# A two-helix minibinder against a YlbF family regulator

The binder covers a long, mostly helical surface on its target, a viral YlbF family regulator. Methionine, leucine, isoleucine and aromatic side chains offer nonpolar packing there, while glutamines, threonines and glutamates supply polar partners. The binder is a 76-residue miniprotein that meets this surface with two helices.

Target sequence: MEQNNELKTKLISEYVDQYSQEYIDSQVETEMMILETFEQLMSEYHKNSKEYKNAKNEYDKQVKVLEYFKSNSFAELYKEQYKKEMEALSLEQVQYLIMQQELIFKVKDISKNMTTMIVDLAENISGEQKLSA

Starting binder sequence: DEEQEILFAIPFVFRSIQRNIRKLQRKLLADARSGGPSPRARRKIRRVRRRIDDLLEDLAFLVRRLARRRRRRRRR

Backbone model:
Amino acid sequence: MEQNNELKTKLISEYVDQYSQEYIDSQVETEMMILETFEQLMSEYHKNSKEYKNAKNEYDKQVKVLEYFKSNSFAELYKEQYKKEMEALSLEQVQYLIMQQELIFKVKDISKNMTTMIVDLAENISGEQKLSA
Amino acid sequence: DEEQEILFAIPFVFRSIQRNIRKLQRKLLADARSGGPSPRARRKIRRVRRRIDDLLEDLAFLVRRLARRRRRRRRR
């Protein structure tokens, strides 16, 4: 009986920490690549063009977005909110949620695909033809 | 030109993927909290998961198009 509560707390802590950190890292990398995309757009247009002004506006907004996602406040709020909601569940509901996330959501697969695309995008924006063997 | 269109589209596809990832998380949690699966909740969960896959394919296509366009530029 008491061991079930200890098991639930352990499962939630381990799952939230791993999953939440993977998501947070992916968010930061994505927002950095978006910023670099707008920076590249600015470099390709004349400063008085409509396209430059649009890219500059998006760039300035994106700086603030990136700062938010890199902040400790975002990471802490995201982890604590998710952890609190899982703690309100029974052990069986937590196990069900974890199983459904592994079967349907497959976070690791999504994160791996996005990371690969982020690397490919970085190479194309920077003009690097890095080679990864 | 085409390269510009690709560069502007990529950020929006990234953000749409992230928005759908958060939506999927919320729906999975709500399904668990309701004490059991409902066919309606399951259908919505599967639809969001398929949309994420579709958006990942769109992103891959855009990145490959950009790579091909930039390689042609370099041959100049």
């Amino acid at each position: 009986m008491e061991q079930n509560n200890e098991l639930k707390t352990k499962l939630i802590s381990e799952y939230v920490d791993q999953y939440s950190q993977e998501y947070i890292d992916s968010q930061v990398e994505t927002e950095m690549m978006i910023l670099e995309t707008f920076e590249q757009l600015m470099s390709e247009y004349h400063k008085n063009s409509k396209e430059y002004k649009n890219a500059k506006n998006e760039y300035d907004k994106q700086v603030k977005v990136l700062e938010y996602f890199k902040s400790n406040s975002f990471a802490e709020l995201y982890k604590e909110q998710y952890k609190k909601e899982m703690e309100a569940l029974s052990l069986e509901q937590v196990q069900y949620l974890i199983m459904q996330q592994e079967l349907i959501f497959k976070v690791k697969d999504i994160s791996k695909n996005m990371t690969t695309m982020i690397v490919d995008l970085a190479e194309n924006i920077s003009g690097e033809q890095k080679l990864s063997a | 030109d085409e390269e510009q269109e690709i560069l502007f589209a990529i950020p929006f596809v990234f953000r749409s993927i992230q928005r759908n990832i958060r939506k999927l998380q919320r729906k999975l949690l709500a399904d668990a909290r309701s004490g059991g699966p409902s066919p309606r909740a399951r259908r919505k969960i599967r639809r969001v998961r398929r949309r994420i896959d579709d958006l990942l394919e769109d992103l891959a296509f855009l990145v490959r198009r950009l790579a091909r366009r930039r390689r042609r530029r370099r041959r100049r």

All structures and effects on binding described here are computed predictions, not measurements. Each variant is made from the best design so far and compared with it, and its mutations are carried forward only if it ranks better.

## 1. Q4I and R15Y

Together, Q4I and R15Y in helix 1 give a large predicted loss. Binder Gln4 originally rests against target Tyr45, and binder Arg15 hydrogen-bonds to target Gln62. The mutations replace flexible polar side chains with a branched hydrocarbon and an aromatic ring. The variant cannot be placed reliably on the target, and neither mutation can be singled out.

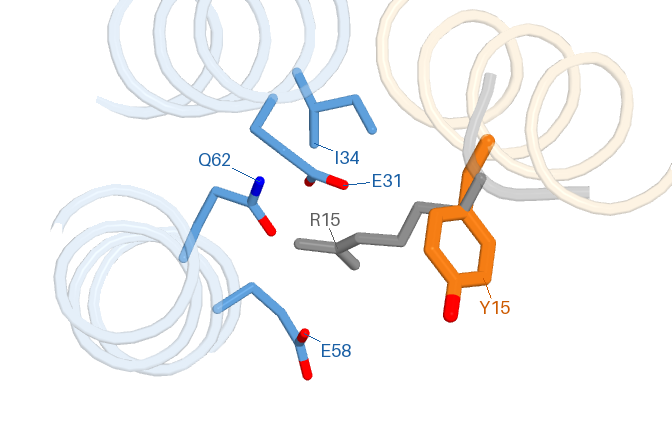
R15Y is shown with the old side chain in gray, the new one in orange, and target Glu31, Ile34, Glu58 and Gln62 in blue. The close-ups each come from a single predicted structure, whose polar contacts are dashed; the text goes by what most predictions agree on, which may be fewer bonds.

## 2. R70Y

The helix 2 mutation R70Y ranks worse. Arginine forms a salt bridge with target Glu44, whereas tyrosine lies against target Leu121 and Asn124, hydrogen-bonding to the latter. The binder shifts, and despite some new contacts, its Leu7 leaves target Leu41 and its Pro11 leaves target Thr37 and Phe38. This disturbed packing may matter more than the missing charge.

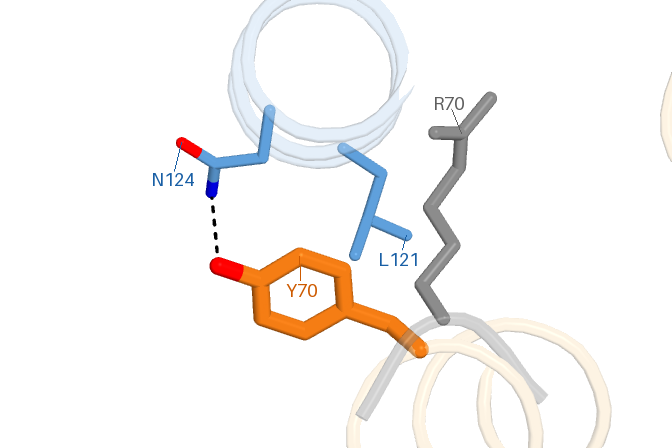
R70Y is shown near target Leu121 and Asn124, with the old binder laid onto the new pose.

## 3. S16A and L28M

The variant with S16A and L28M, both in helix 1, ranks better and becomes the best design so far. Binder position 16 has no stable target contact as serine or alanine, though alanine generally favors a helix. At position 28, leucine touches target Gln101, and the longer, more flexible methionine also reaches Gln100 and Phe105. Either helix stability or wider packing could explain the gain.

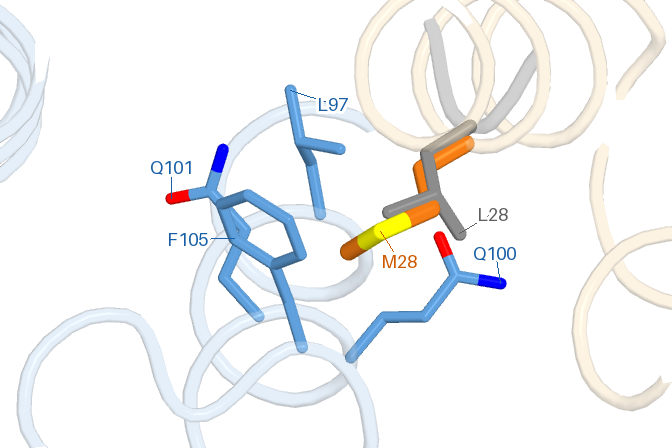
L28M is shown among target Leu97, Gln100, Gln101 and Phe105.

## 4. A32F and G36I

Combining A32F in helix 1 with G36I in the following loop ranks far worse. Binder Ala32 sits against target Tyr96 and makes a backbone hydrogen bond to target Gln93, while binder Gly36 only grazes that tyrosine. No dependable pose emerges for the variant. Crowding at position 32 and the loss of glycine's backbone freedom are both plausible causes.

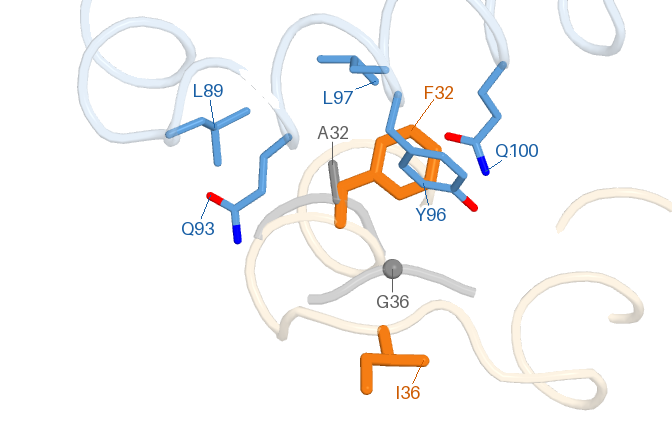
A32F and G36I are laid onto the earlier design's pose beside target Leu89, Gln93, Tyr96 and Leu97.

## 5. R74A

R74A, near the end of helix 2, leaves the ranking about the same and is not retained. Arginine leans on target Leu131, and alanine finds no lasting partner. This peripheral contact appears to contribute little.

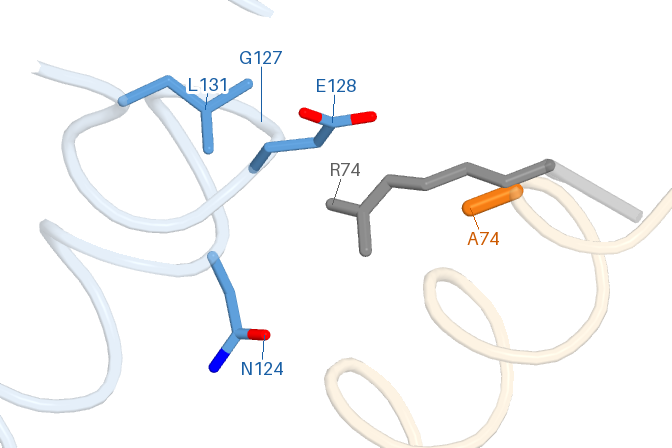
R74A is shown near target Asn124, Gly127, Glu128 and Leu131.

## 6. L59N

With L59N in helix 2 there is no clear predicted change, so leucine stays. Both side chains pack against target Met117. Since a polar amide serves about as well as a hydrocarbon, the position may be partly open to solvent.

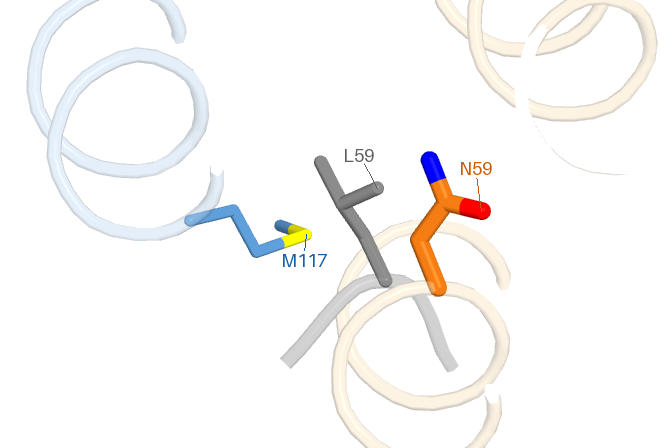
L59N is shown beside target Met117.

## 7. L24S

L24S in helix 1 is far inferior by the score. Leucine lies against the ring of target Phe105, and with serine the binder has no reliable placement. A small hydroxyl side chain cannot cover an aromatic ring as leucine does, which suggests that this nonpolar contact is an anchor, although leucine may also support the binder's own fold.

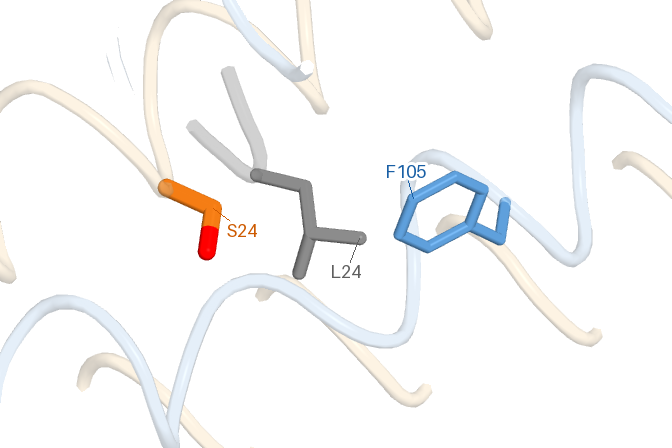
L24S is shown beside target Phe105.

## 8. F14L

F14L in helix 1 brings a predicted gain and is carried forward. Phenylalanine contacts target Thr30, Met33, Ile34, Met114, Ile118 and Leu121, of which leucine keeps Met33 and Ile34. Nearby, binder Ile10 moves from target Leu121 to Thr37, and farther along, binder Gln25 gains target Tyr23. The shorter contact list does not itself explain the gain; perhaps the smaller side chain lets the helix settle more comfortably.

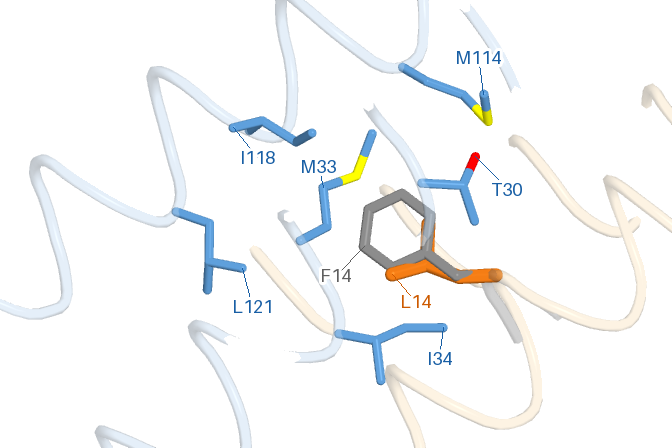
F14L is shown among target Thr30, Met33, Ile34, Met114, Ile118 and Leu121.

## 9. L7Q and Q18E

The helix 1 pair L7Q and Q18E ranks far worse. Binder Leu7 packs against target Gln40 and Leu41; glutamine keeps Leu41 and hydrogen-bonds to target Glu44. Binder Gln18 hydrogen-bonds to target Ser26, including its backbone, and to Thr30. Glutamate keeps Thr30 and adds a salt bridge to target Lys108, but loses Ser26, as might be expected of a group that cannot donate hydrogen bonds. That loss, or the added polarity at position 7, could be responsible.

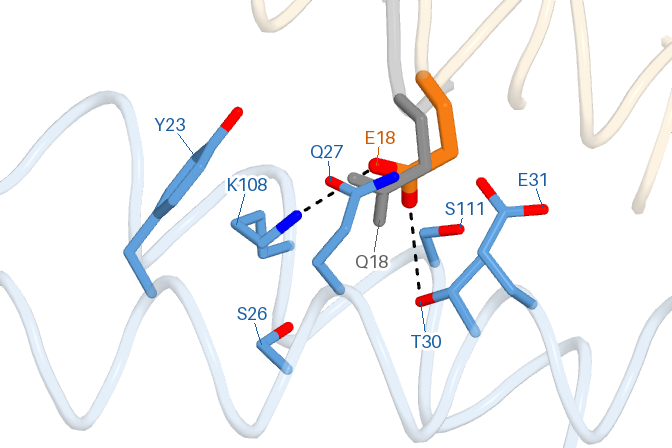
Q18E is shown with target Ser26, Gln27, Thr30 and Lys108.

## 10. Q18N

On its own, Q18N gives a predicted loss. Asparagine retains the amide and still touches target Gln27 and Thr30, but is a methylene shorter. Its hydrogen bonds go to target Gln27 and Glu31 instead of Ser26 and Thr30. The site thus seems to favor the reach of glutamine as well as its chemistry.

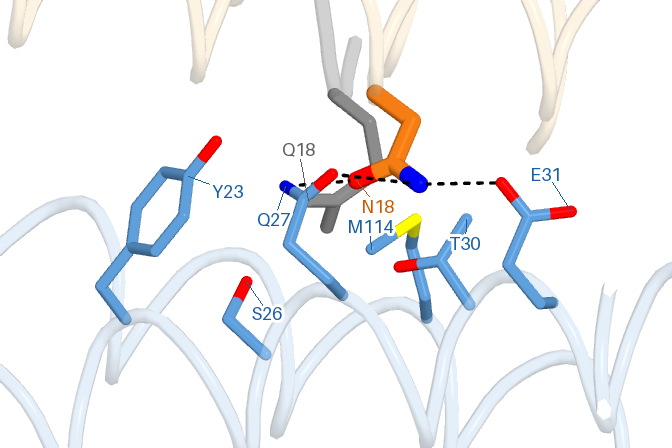
Q18N is shown with target Ser26, Gln27, Thr30 and Glu31.

## 11. M28W and I45L

Pairing M28W in helix 1 with I45L in helix 2 produces a large predicted loss. Binder Met28 fits against target Gln100, Gln101, Ile104 and Phe105, and binder Ile45 also meets Ile104. Tryptophan instead rests on target Leu103, which the new leucine merely brushes. Binder Ile21 and Leu24 both lose target Phe105. The bulky indole may disrupt this whole patch, though its effect cannot be separated from that of I45L.

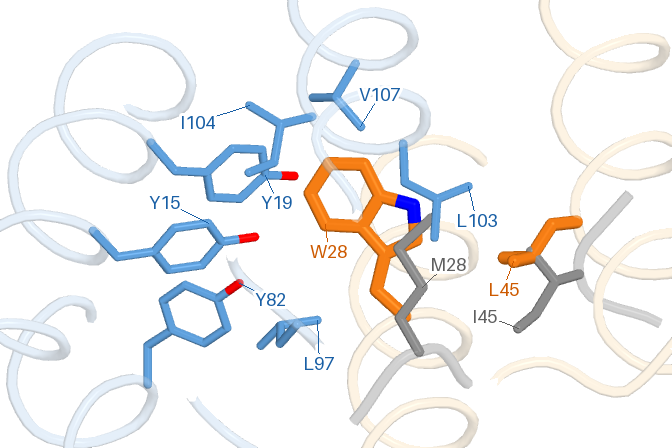
M28W and I45L are shown with target residues including Leu97, Leu103, Ile104 and Val107.

## 12. A32I

A32I, late in helix 1, is inferior by the score. Isoleucine preserves alanine's backbone hydrogen bond to target Gln93 and adds packing against target Leu89, Gln93, Tyr96 and Leu97. However, binder Leu29 loses target Glu85, and binder Asp31 loses its hydrogen bond to target Tyr96. Extra bulk here appears to come at the expense of neighboring interactions.

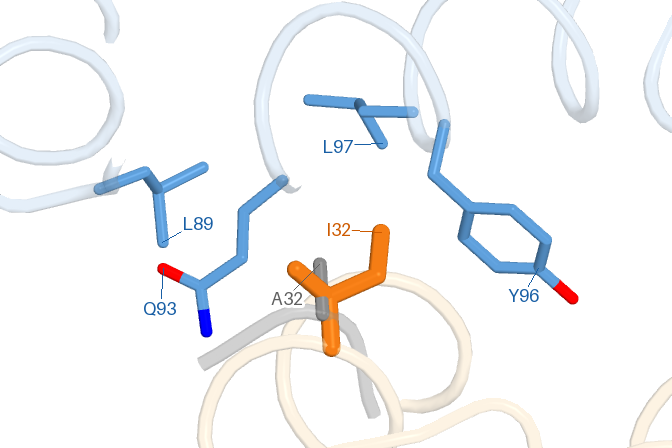
A32I is shown among target Leu89, Gln93, Tyr96 and Leu97.

## 13. F8V

F8V in helix 1 ranks about level with the best design so far and is not adopted. Valine contacts target Leu41 just as phenylalanine does, so this contact does not seem to require an aromatic ring.

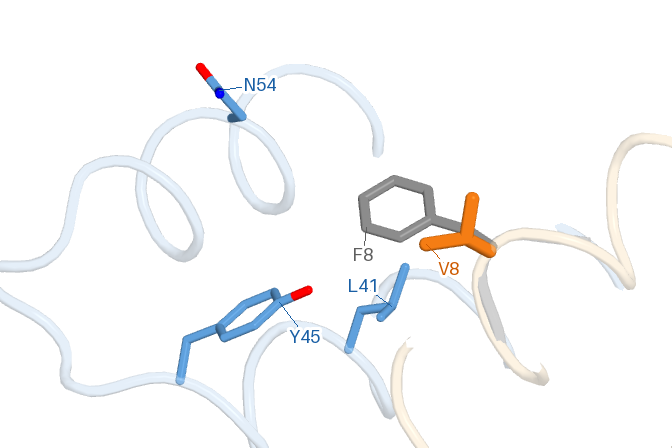
F8V is shown near target Leu41, Tyr45 and Asn54.

## 14. F8L

F8L makes no appreciable predicted difference, and phenylalanine remains. Leucine also maintains the packing against target Leu41. With valine, leucine and phenylalanine ranking alike, binder position 8 appears to accept nonpolar side chains of quite different shapes.

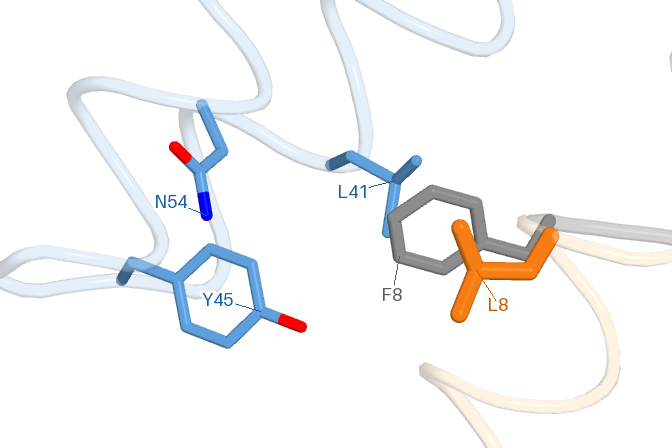
F8L is shown near target Leu41, Tyr45 and Asn54.

## 15. V63A

The V63A variant, altered in helix 2, ranks worse. Valine packs against target Leu121; alanine still touches it and adds a backbone hydrogen bond to target Asn124. These contacts do not readily explain the loss, although alanine offers less nonpolar surface to bury.

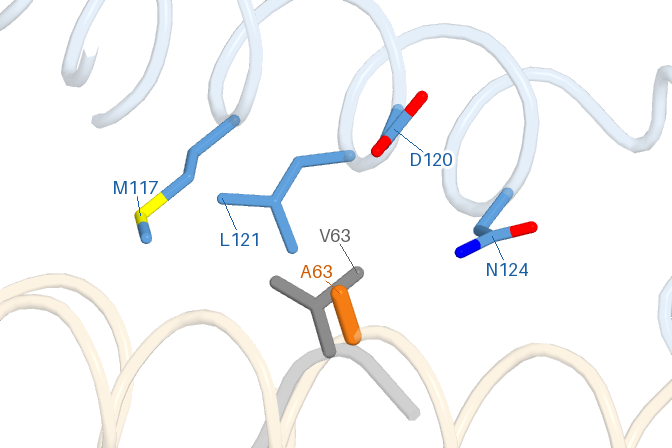
V63A is shown with target Met117, Asp120, Leu121 and Asn124.

## 16. D31F and A60L

D31F in helix 1 and A60L in helix 2 together rank far worse. Binder Asp31 hydrogen-bonds to target Tyr96 and Gln100, whereas phenylalanine holds no steady contact. Binder position 60 touches target Met117 before and after, and binder Gln25 loses target Tyr23 and Phe105. Removing the carboxylate's hydrogen bonds is a likely cause, but crowding by the new leucine cannot be excluded.

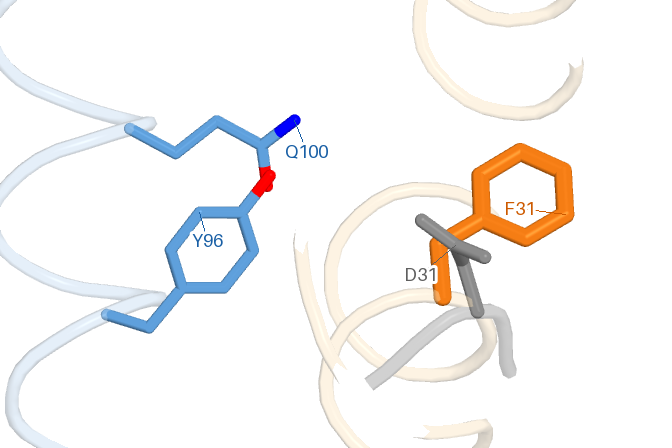
D31F is shown beside target Tyr96 and Gln100.

## 17. A60V and R70L

The helix 2 mutations A60V and R70L are roughly neutral by the score and are not kept. Valine preserves alanine's contact with target Met117. Binder Arg70 hydrogen-bonds to target Gln40, forms a salt bridge with Glu44 and touches Ile125; leucine instead packs against target Leu41, Glu44 and Ile125. The salt bridge therefore seems replaceable by packing, at least alongside A60V.

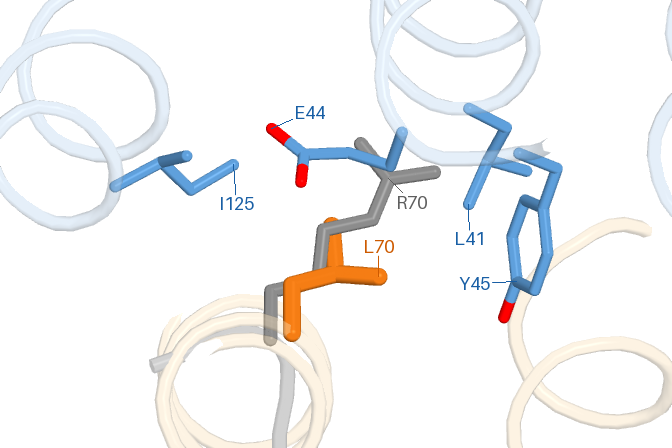
R70L is shown with target Leu41, Glu44, Tyr45 and Ile125, with the old binder laid onto the new pose.

## 18. Q4A

Q4A, near the start of helix 1, ranks better and is retained. Glutamine touches target Leu41 and Tyr45 and hydrogen-bonds to the tyrosine. Alanine packs against Tyr45 and hydrogen-bonds to it through the binder backbone. Binder Asp1 now also touches and hydrogen-bonds to that tyrosine, and binder Phe8 reaches target Asn54. The short side chain probably allows this end of the helix a closer approach.

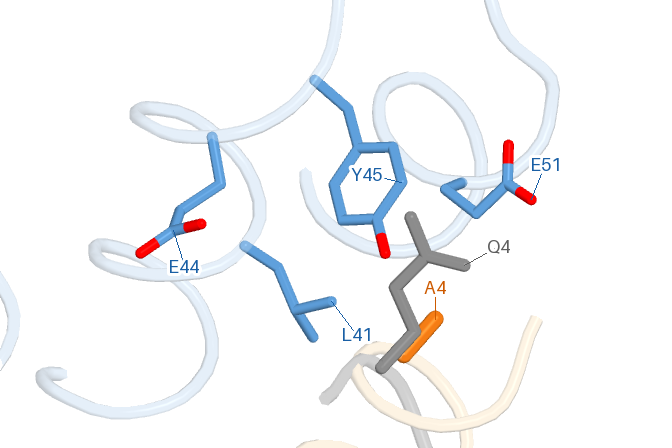
Q4A is shown with target Leu41, Glu44, Tyr45 and Glu51.

## The final design and what the target favors

The best design overall carries Q4A, F14L, S16A and L28M. It ranks far better than the starting design, and its interface is predicted with confidence.

Final binder sequence: DEEAEILFAIPFVLRAIQRNIRKLQRKMLADARSGGPSPRARRKIRRVRRRIDDLLEDLAFLVRRLARRRRRRRRR

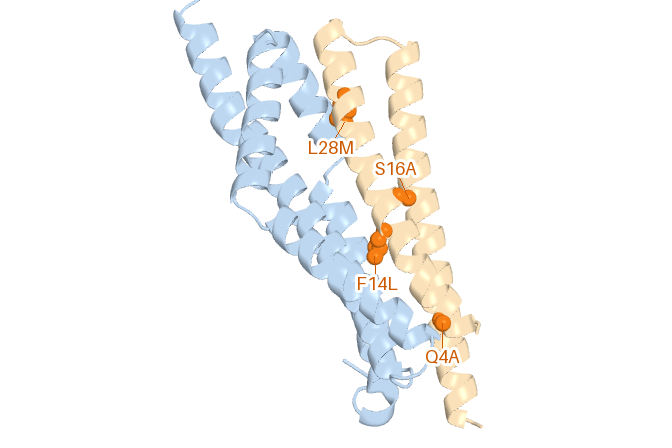
The final complex is shown with the target in pale blue, the binder in pale orange and the side chains that differ from the start as orange spheres.

The predictions favor a helix 1 face of medium-sized nonpolar side chains. Binder Leu14 meets target Met33, Ile34 and Met114, while binder Ile21, Leu24 and Met28 gather around target Phe105, although Met28 is favored only as tested, together with Ala16. Helix 2 adds nonpolar packing along target Ile110, Met114, Met117 and Leu121, with valine preferred to alanine at binder position 63.

The favored polar groups are a glutamine at binder position 18, reaching target Ser26 and Thr30, and probably an aspartate at 31, pairing with target Tyr96 and Gln100. Alanine is preferred at binder positions 4 and 32, where the backbone itself hydrogen-bonds to the target. Binder positions 8, 59 and 74 tolerate the substitutions tried.

The predictions disfavor serine at binder position 24, a shorter amide at 18, added bulk at 32 and tyrosine at 70. On the less certain evidence of paired mutations, they also argue against glutamate at 18 and aromatic rings at 28 or 31.